# Fitting a helical minibinder to a TetR-type protein

A tyrosine on one of the target's helices lies where two helices of the starting binder meet, and both rest against it. The target is an HTH TetR-type domain-containing protein from Eubacteriales, and the binder is a 94-residue miniprotein. All structures and outcomes here come from computation, with nothing measured at the bench.

Target sequence: MPSIRNRKKEAIRNKILEAAKECFLTDGFAETTIADIAARANIGVGTLYNYFPSKALLYMQSYYLEIGNPSEKLDDVISKFGNDPAMTVIKIIEVYLEPYKTFEKNTTRELFVVFMDSITKHPELGEVYTKNKYLFIDFIAKILEAYQEKWMLETGFDTRDAAFCVFSILTTQALFFMMNDSITYDEMQNNILRQIKLFFQGKIKQKGGRK

Starting binder: SRLMRKLFRKFKELFRLIDEVLDADDDEKERKAREALDLIDEILEIILKIKKENKGDPVIQIAMHFFQQFLFFLLEAVVSIYRRARARLRRRRQ

Computed backbone of the complex, before any changes:
């Protein structure tokens, strides 16, 4: 059984999160202050900071279970990139790669170390992070399903497994890029593009080659 | 856009500041982590503004969703550093 101290701490934490959610829904992130949240939760600002040292952390934890749903824009995305499933996947991945182009490699390495240390100490974080990656995988799977329904992709494969393959290509190359000074961003990007094209080779229904 | 360029500039600032946090002595680490947390708040505000101003662009919505997830990963790391640095300073004062 959890201790009385642990139950009291959890109750205070939940009270703060409920107050934050109400403030963010009513006023928005930019217009909500820590003082506003503390007042609604009927606690001191200092006490709130002991539980949540930033407004972004409050936002993340009050909304992390309600992920914005990019699937609502699925038809718009497909219409933008037309009849090319591989190009659609490539364009989505390029958005995901932009931080690796912009940021210093050593910084991403050090954050990876802190991340792995955190999971070692708090194994539940691994599940949370895996859940976030499944959102990306599920989005790609839905794109592939939509192309199958349009007869632009073959239907003899599982779209979620295919999305995992795309994700695996991306994450493997990004990991090697982060871990190895000699791998440039352009080399990583080119490897990802070639491997995604190879993966889709023979899966795309072509207008002239359709049977 | 102006906001997209501001977003990338602020991310570059954040990674530089995180480098400073990682390199800082125990006396400085808490303060620099606090600065990083404040910058993360600012970046999140920019992301949410871009999403609001571009509701009709599904590629931008998807991009901002994943930038937001990346920012949250960084946030958890910085919060961990901040809390550890605070605990060390409290022990030295006792």
């Amino acid at each position: 059984m959890p201790s009385i101290r642990n139950r009291k701490k959890e109750a205070i934490r939940n009270k703060i999160l409920e107050a934050a959610k109400e403030c963010f829904l009513t006023d928005g992130f930019a217009e909500t202050t820590i003082a506003d949240i503390a007042a609604r939760a009927n606690i001191g600002v200092g006490t709130l900071y002991n539980y949540f040292p930033s407004k972004a952390l409050l936002y993340m934890q009050s909304y992390y279970l309600e992920i914005g749903n990019p699937s609502e824009k699925l038809d718009d995305v497909i219409s933008k990139f037309g009849n090319d499933p591989a190009m659609t996947v490539i364009k989505i991945i390029e958005v995901y790669l932009e931080p690796y182009k912009t940021f210093e490699k050593n910084t991403t390495r050090e954050l990876f170390v802190v991340f792995m240390d955190s999971i070692t100490k708090h194994p539940e974080l691994g599940e949370v992070y895996t859940k976030n990656k499944y959102l990306f995988i599920d989005f790609i799977a839905k794109i592939l399903e939509a192309y199958q329904e349009k007869w632009m992709l073959e239907t003899g494969f599982d779209t979620r497994d295919a999305a995992f393959c795309v994700f695996s290509i991306l994450t493997t190359q990004a990991l090697f890029f982060m871990m190895n000074d000699s791998i440039t961003y352009d080399e990583m990007q080119n490897n990802i593009l070639r491997q995604i094209k190879l993966f889709f080779q023979g899966k795309i229904k072509q207008k002239g080659g359709r049977k | 856009s102006r906001l997209m360029r501001k977003l990338f500039r602020k991310f570059k600032e954040l990674f530089r500041l995180i480098d400073e946090v990682l390199d800082a002595d125990d006396d400085e680490k808490e303060r620099k982590a606090r600065e990083a947390l404040d910058l993360i708040d600012e970046i999140l505000e920019i992301i949410l503004k871009i999403k609001k101003e571009n509701k009709g662009d599904p590629v931008i919505q998807i991009a901002m969703h994943f930038f937001q997830q990346f920012l949250f990963f960084l946030l958890e790391a910085v919060v961990s550093i901040y809390r550890r640095a605070r605990a060390r300073l409290r022990r030295r004062r006792q």

That tyrosine is the target's Tyr59. The binder's second helix lies across it and nearby Phe29, its first helix covers target Phe103 and Leu111, and its third runs along a largely hydrophobic stretch of the target. Each trial mutates the best design so far and is compared with it.

Trial 1. R34P/F66Y is predicted to leave binding about the same. Proline in the binder's second helix gives up Arg34's hydrogen bond to the backbone of target Pro53. In the third helix, Tyr66 keeps the old ring's contact with target Phe136 and trades Tyr96 for Leu135. Neither mutation is kept.

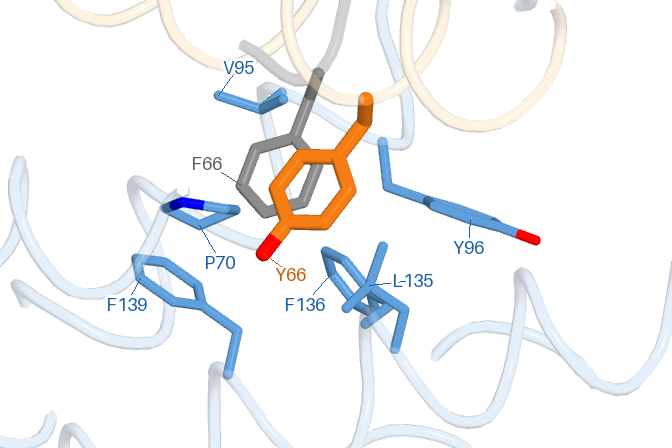
F66Y near target Tyr96, Leu135 and Phe136, with the old side chain in gray, the new one in orange and target residues in blue. In every panel, a dashed line is a polar contact in that particular model; the text counts only contacts that most of the models share.

Trial 2. I18T/A77I is predicted to boost binding. In the first helix, Thr18 loses isoleucine's contact with target Leu111. In the third, Ala77 only grazed the target, whereas Ile77 reaches its Val128. Binder Phe15 and Phe70 also gain contact with target Tyr129. Extra hydrophobic bulk at 77 is a plausible cause, though neither mutation is tested alone. Both carry forward.

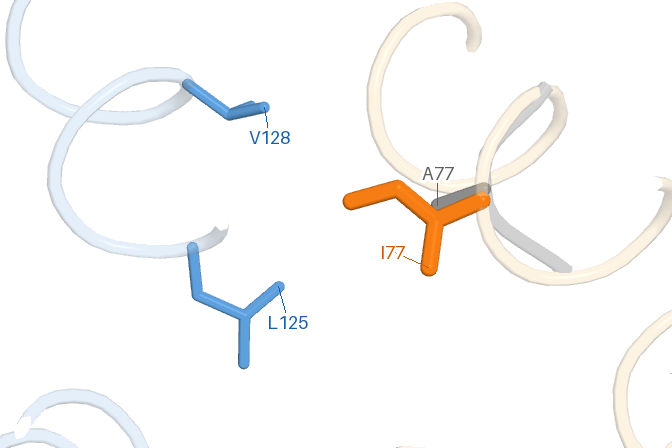
A77I with target Leu125 and Val128, the old binder overlaid on the new pose.

Trial 3. With D57L, the design is expected to be a weaker binder. Asp57, in the loop before the binder's third helix, forms a salt bridge with target Lys80, while leucine finds no lasting partner. Binder Phe15 and Phe70 lose target Tyr129 as well. An exposed loop beside a lysine probably suits a carboxylate better than a greasy side chain, and Asp57 stays.

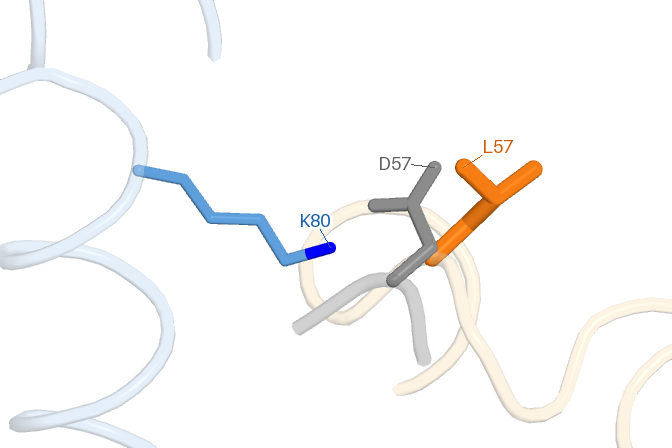
D57L beside target Lys80.

Trial 4. Q68R/E76I, both in the third helix, is expected to make a stronger binder. Gln68 hardly reached target Tyr59, but Arg68 hydrogen-bonds to it and to the backbone of target Glu66. Glu76 lay against target Met60, and Ile76 adds Phe115, Leu125 and Tyr129, a hydrophobic pocket that should favor isoleucine over a charge. The pose also shifts, so the credit cannot be divided. The pair joins the best design so far.

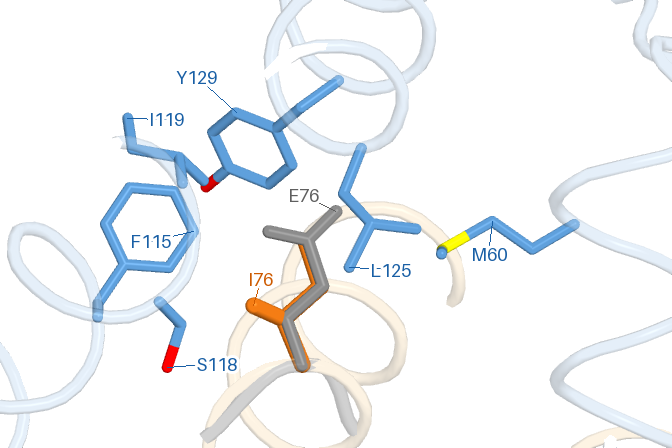
E76I among target Met60, Phe115, Leu125 and Tyr129, the old binder overlaid on the new pose.

Trial 5. H65N/F73L is predicted to diminish binding. Binder His65 touched target Ile67 and Leu135 and hydrogen-bonded to the backbone of Asn132, while Asn65 merely brushes target Glu72. Binder Phe73 sat among target Leu111, Phe112, Phe115 and Tyr129, and leucine holds none of them. The pose moves, and either shorter side chain could be responsible. Both are dropped.

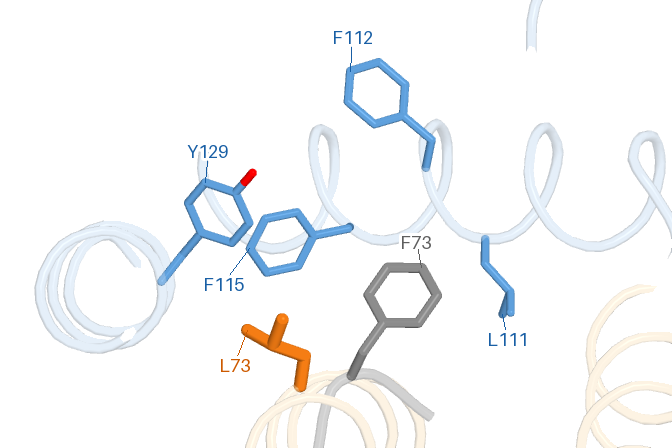
F73L with target Leu111, Phe112, Phe115 and Tyr129.

Trial 6. Q69R is predicted to diminish binding sharply. In the third helix, Gln69 fits against target Tyr129, Asn132 and Lys133 and hydrogen-bonds to the Tyr129 backbone. Arginine makes only glancing contact, and binder His65 loses its own hydrogen bond too. A longer, positive side chain probably fits poorly in this close space beside a lysine. Gln69 remains.

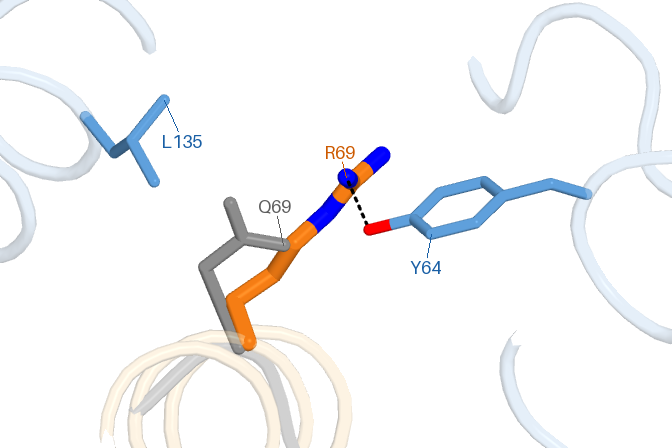
Q69R near target Tyr64 and Leu135, the old binder overlaid on the new pose.

Trial 7. F66G yields what is expected to be a stronger binder. Phe66 contacted target Ile92, Val95, Tyr96 and Phe136, and glycine scarcely touches anything. However, binder Val59 and Ile62 now reach target Val95, and Ile62 also meets Tyr96. Glycine usually destabilizes a helix, but removing the ring may let these neighbors settle in, which the equally bulky tyrosine of trial 1 would not allow. Gly66 is kept, even though binder Asp57 loses its salt bridge.

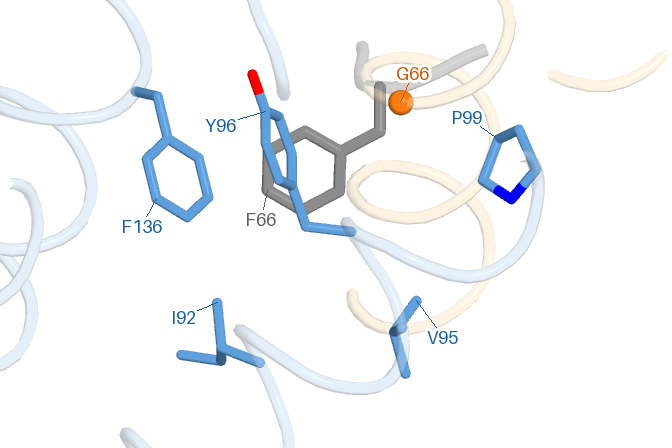
F66G with target Ile92, Val95, Tyr96, Pro99 and Phe136.

Trial 8. L44Q is predicted to diminish binding. Leu44, in the second helix, nestles against target Phe29, Ala56 and Tyr59. Glutamine keeps the two rings but loses Ala56, and binder Phe72 parts from Tyr59. A polar amide is likely a poor match for this nonpolar patch, so leucine stays.

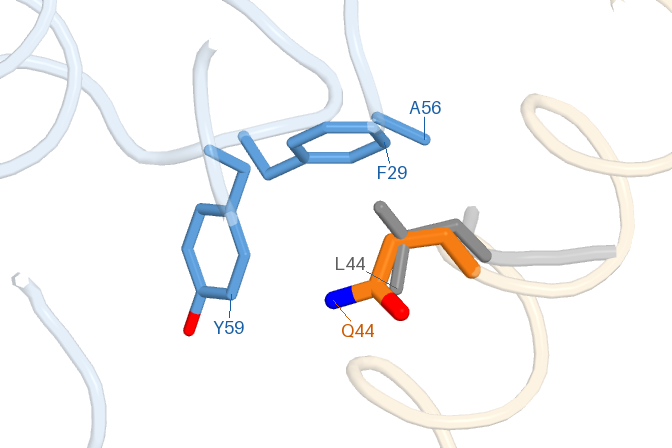
L44Q against target Phe29, Ala56 and Tyr59.

Trial 9. The R34W/V79I design is expected to be a weaker binder. Trp34 replaces arginine's backbone hydrogen bond with packing on target Tyr49 and Pro53. In the third helix, Ile79 keeps valine's contact with target Leu57 and also reaches Pro53. Farther off, binder Lys51 and Arg68 lose their hydrogen bonds to the backbone of target Ile67 and Glu66. Added bulk around Pro53 may nudge the binder away from that loop. The pair is discarded.

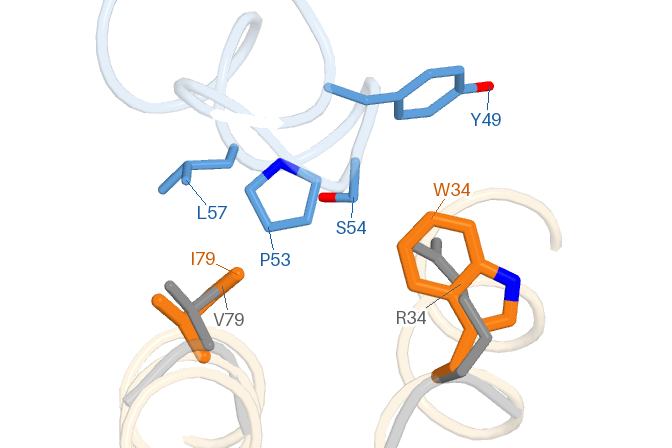
R34W and V79I around target Tyr49, Pro53 and Leu57.

Trial 10. A large drop in binding is predicted for E45T/L48K. In the second helix, Glu45 lay on target Phe29 and Ala30, and Leu48 on Phe29 and Tyr59. Thr45 makes no steady contact, and Lys48 only skims target Leu25. Together they uncover the Phe29 ring, a likely reason for the loss, though their separate shares are unknown. Neither is retained.

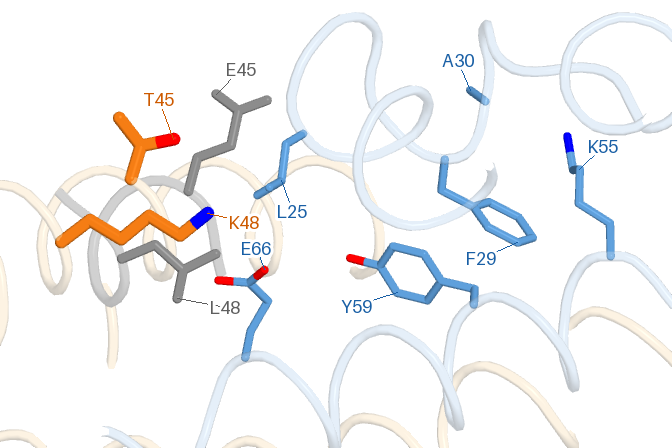
E45T and L48K near target Leu25, Phe29, Ala30 and Tyr59.

Trial 11. K12R/H65M is expected to bind about as well as the best design so far. Position 12, in the first helix, has no steady contact with either side chain. Met65 gives up histidine's hydrogen bond and several contacts, but keeps target Tyr96 and reaches Phe139. Hydrophobic packing may make up the difference. The mutations are not adopted.

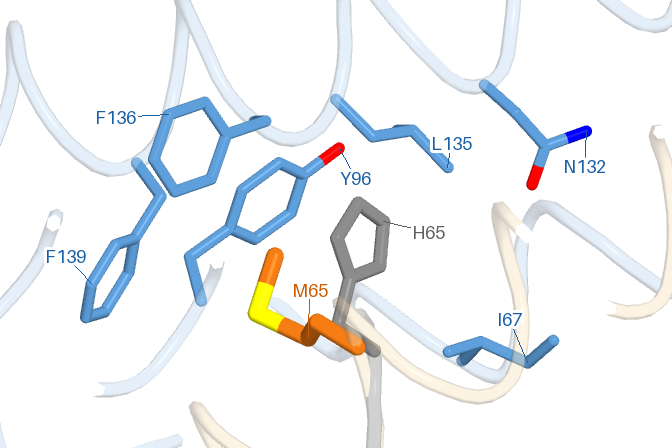
H65M among target Tyr96, Asn132, Phe136 and Phe139.

Trial 12. H65M/F73M brings no clear change in predicted binding. Met65 lies against target Tyr96, Phe136 and Phe139. Met73 keeps phenylalanine's contacts with target Phe115 and Tyr129 but loses Leu111 and Phe112. Long, flexible methionines seem able to serve where the asparagine and leucine pair of trial 5 falls short. His65 and Phe73 stay.

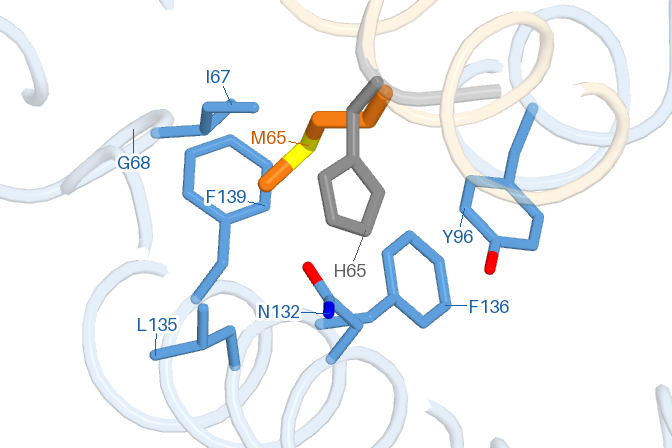
H65M with target Ile67, Tyr96, Phe136 and Phe139.

Trial 13. L37M is predicted to leave binding essentially unchanged. In the second helix, methionine covers target Pro53 and Ser54 just as leucine does, which suggests that either nonpolar side chain is adequate. Binder Asp57 regains its salt bridge with target Lys80, without evident benefit. Leu37 is retained.

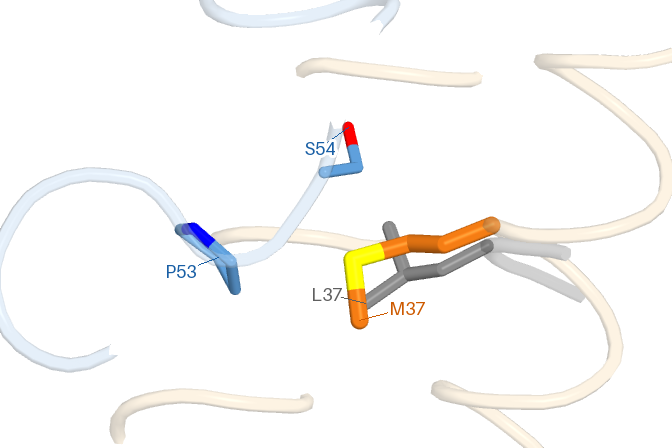
L37M beside target Pro53 and Ser54.

Trial 14. For K51R/H65M, predicted binding holds steady. Lys51, in the second helix, hydrogen-bonded to the backbone of target Ile67, whereas Arg51 forms a salt bridge with target Glu66. Met65 again trades histidine's hydrogen bond for reach to target Phe139, and binder Arg68 loses its bond to the Glu66 backbone. The gains and losses may cancel, and the pair is set aside.

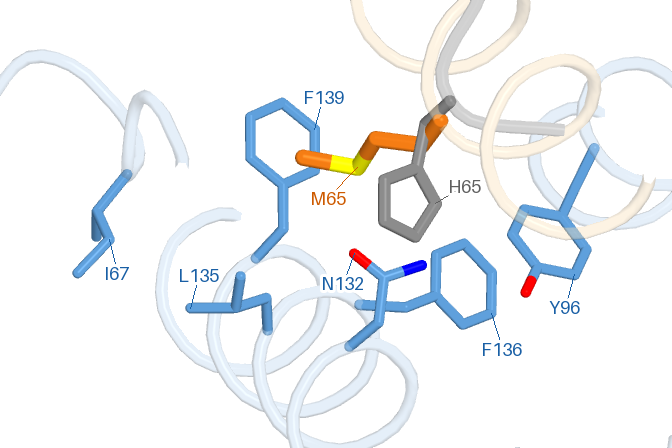
H65M near target Tyr96, Leu135, Phe136 and Phe139.

Trial 15. K51R alone is expected to be neither a stronger nor a weaker binder. Arginine moves lysine's hydrogen bond from the backbone of target Ile67 to that of Glu66, and rests against Ile67. Either long, basic side chain appears to suit this loop, and Lys51 stays.

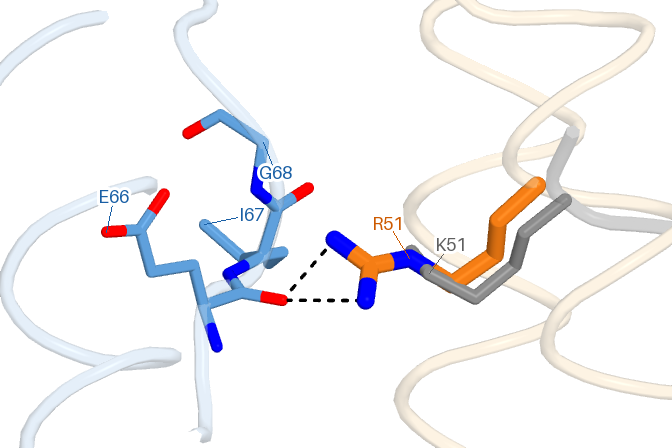
K51R beside target Glu66, Ile67 and Gly68.

The best design overall comes from trial 7 and carries I18T/F66G/Q68R/E76I/A77I. It is expected to be a far stronger binder than the starting design, and its interface is modelled with confidence.

Final binder: SRLMRKLFRKFKELFRLTDEVLDADDDEKERKAREALDLIDEILEIILKIKKENKGDPVIQIAMHGFRQFLFFLLIIVVSIYRRARARLRRRRQ

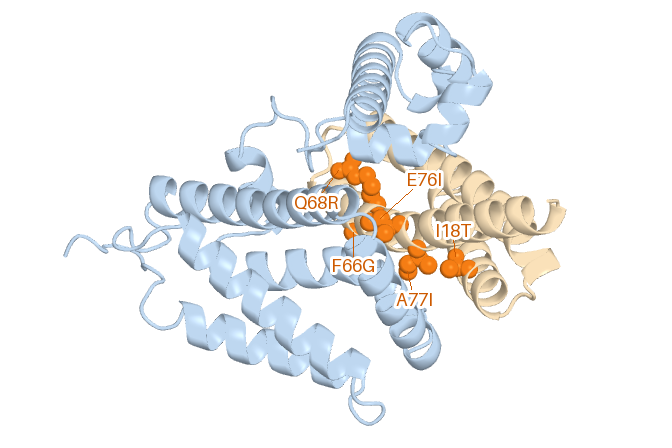
The final complex, with the target in pale blue, the binder in pale orange and side chains that differ from the start as orange spheres.

The predictions favor a binder whose third helix fills the target's hydrophobic surface. Phenylalanine or methionine at binder position 73, with isoleucines at 76 and 77, covers the region around target Leu111, Phe115 and Tyr129, while binder Phe15 adds packing from the first helix. Glycine is preferred to an aromatic ring at 66, with binder Ile62 lying against target Val95 and Tyr96. On the second helix, the favored arrangement has Leu44 and Leu48 over target Phe29 and Tyr59, with binder Glu45 alongside.

At the more polar positions, the predictions favor glutamine at binder 69, aspartate over leucine at 57, and long basic side chains at 51 and 68 facing the target's Glu66 loop. Position 65 accepts histidine or methionine. The changes to avoid are arginine at 69, polar replacements for the leucines over target Phe29, shortening 65 and 73 together to asparagine and leucine, and enlarging both 34 and 79 around target Pro53.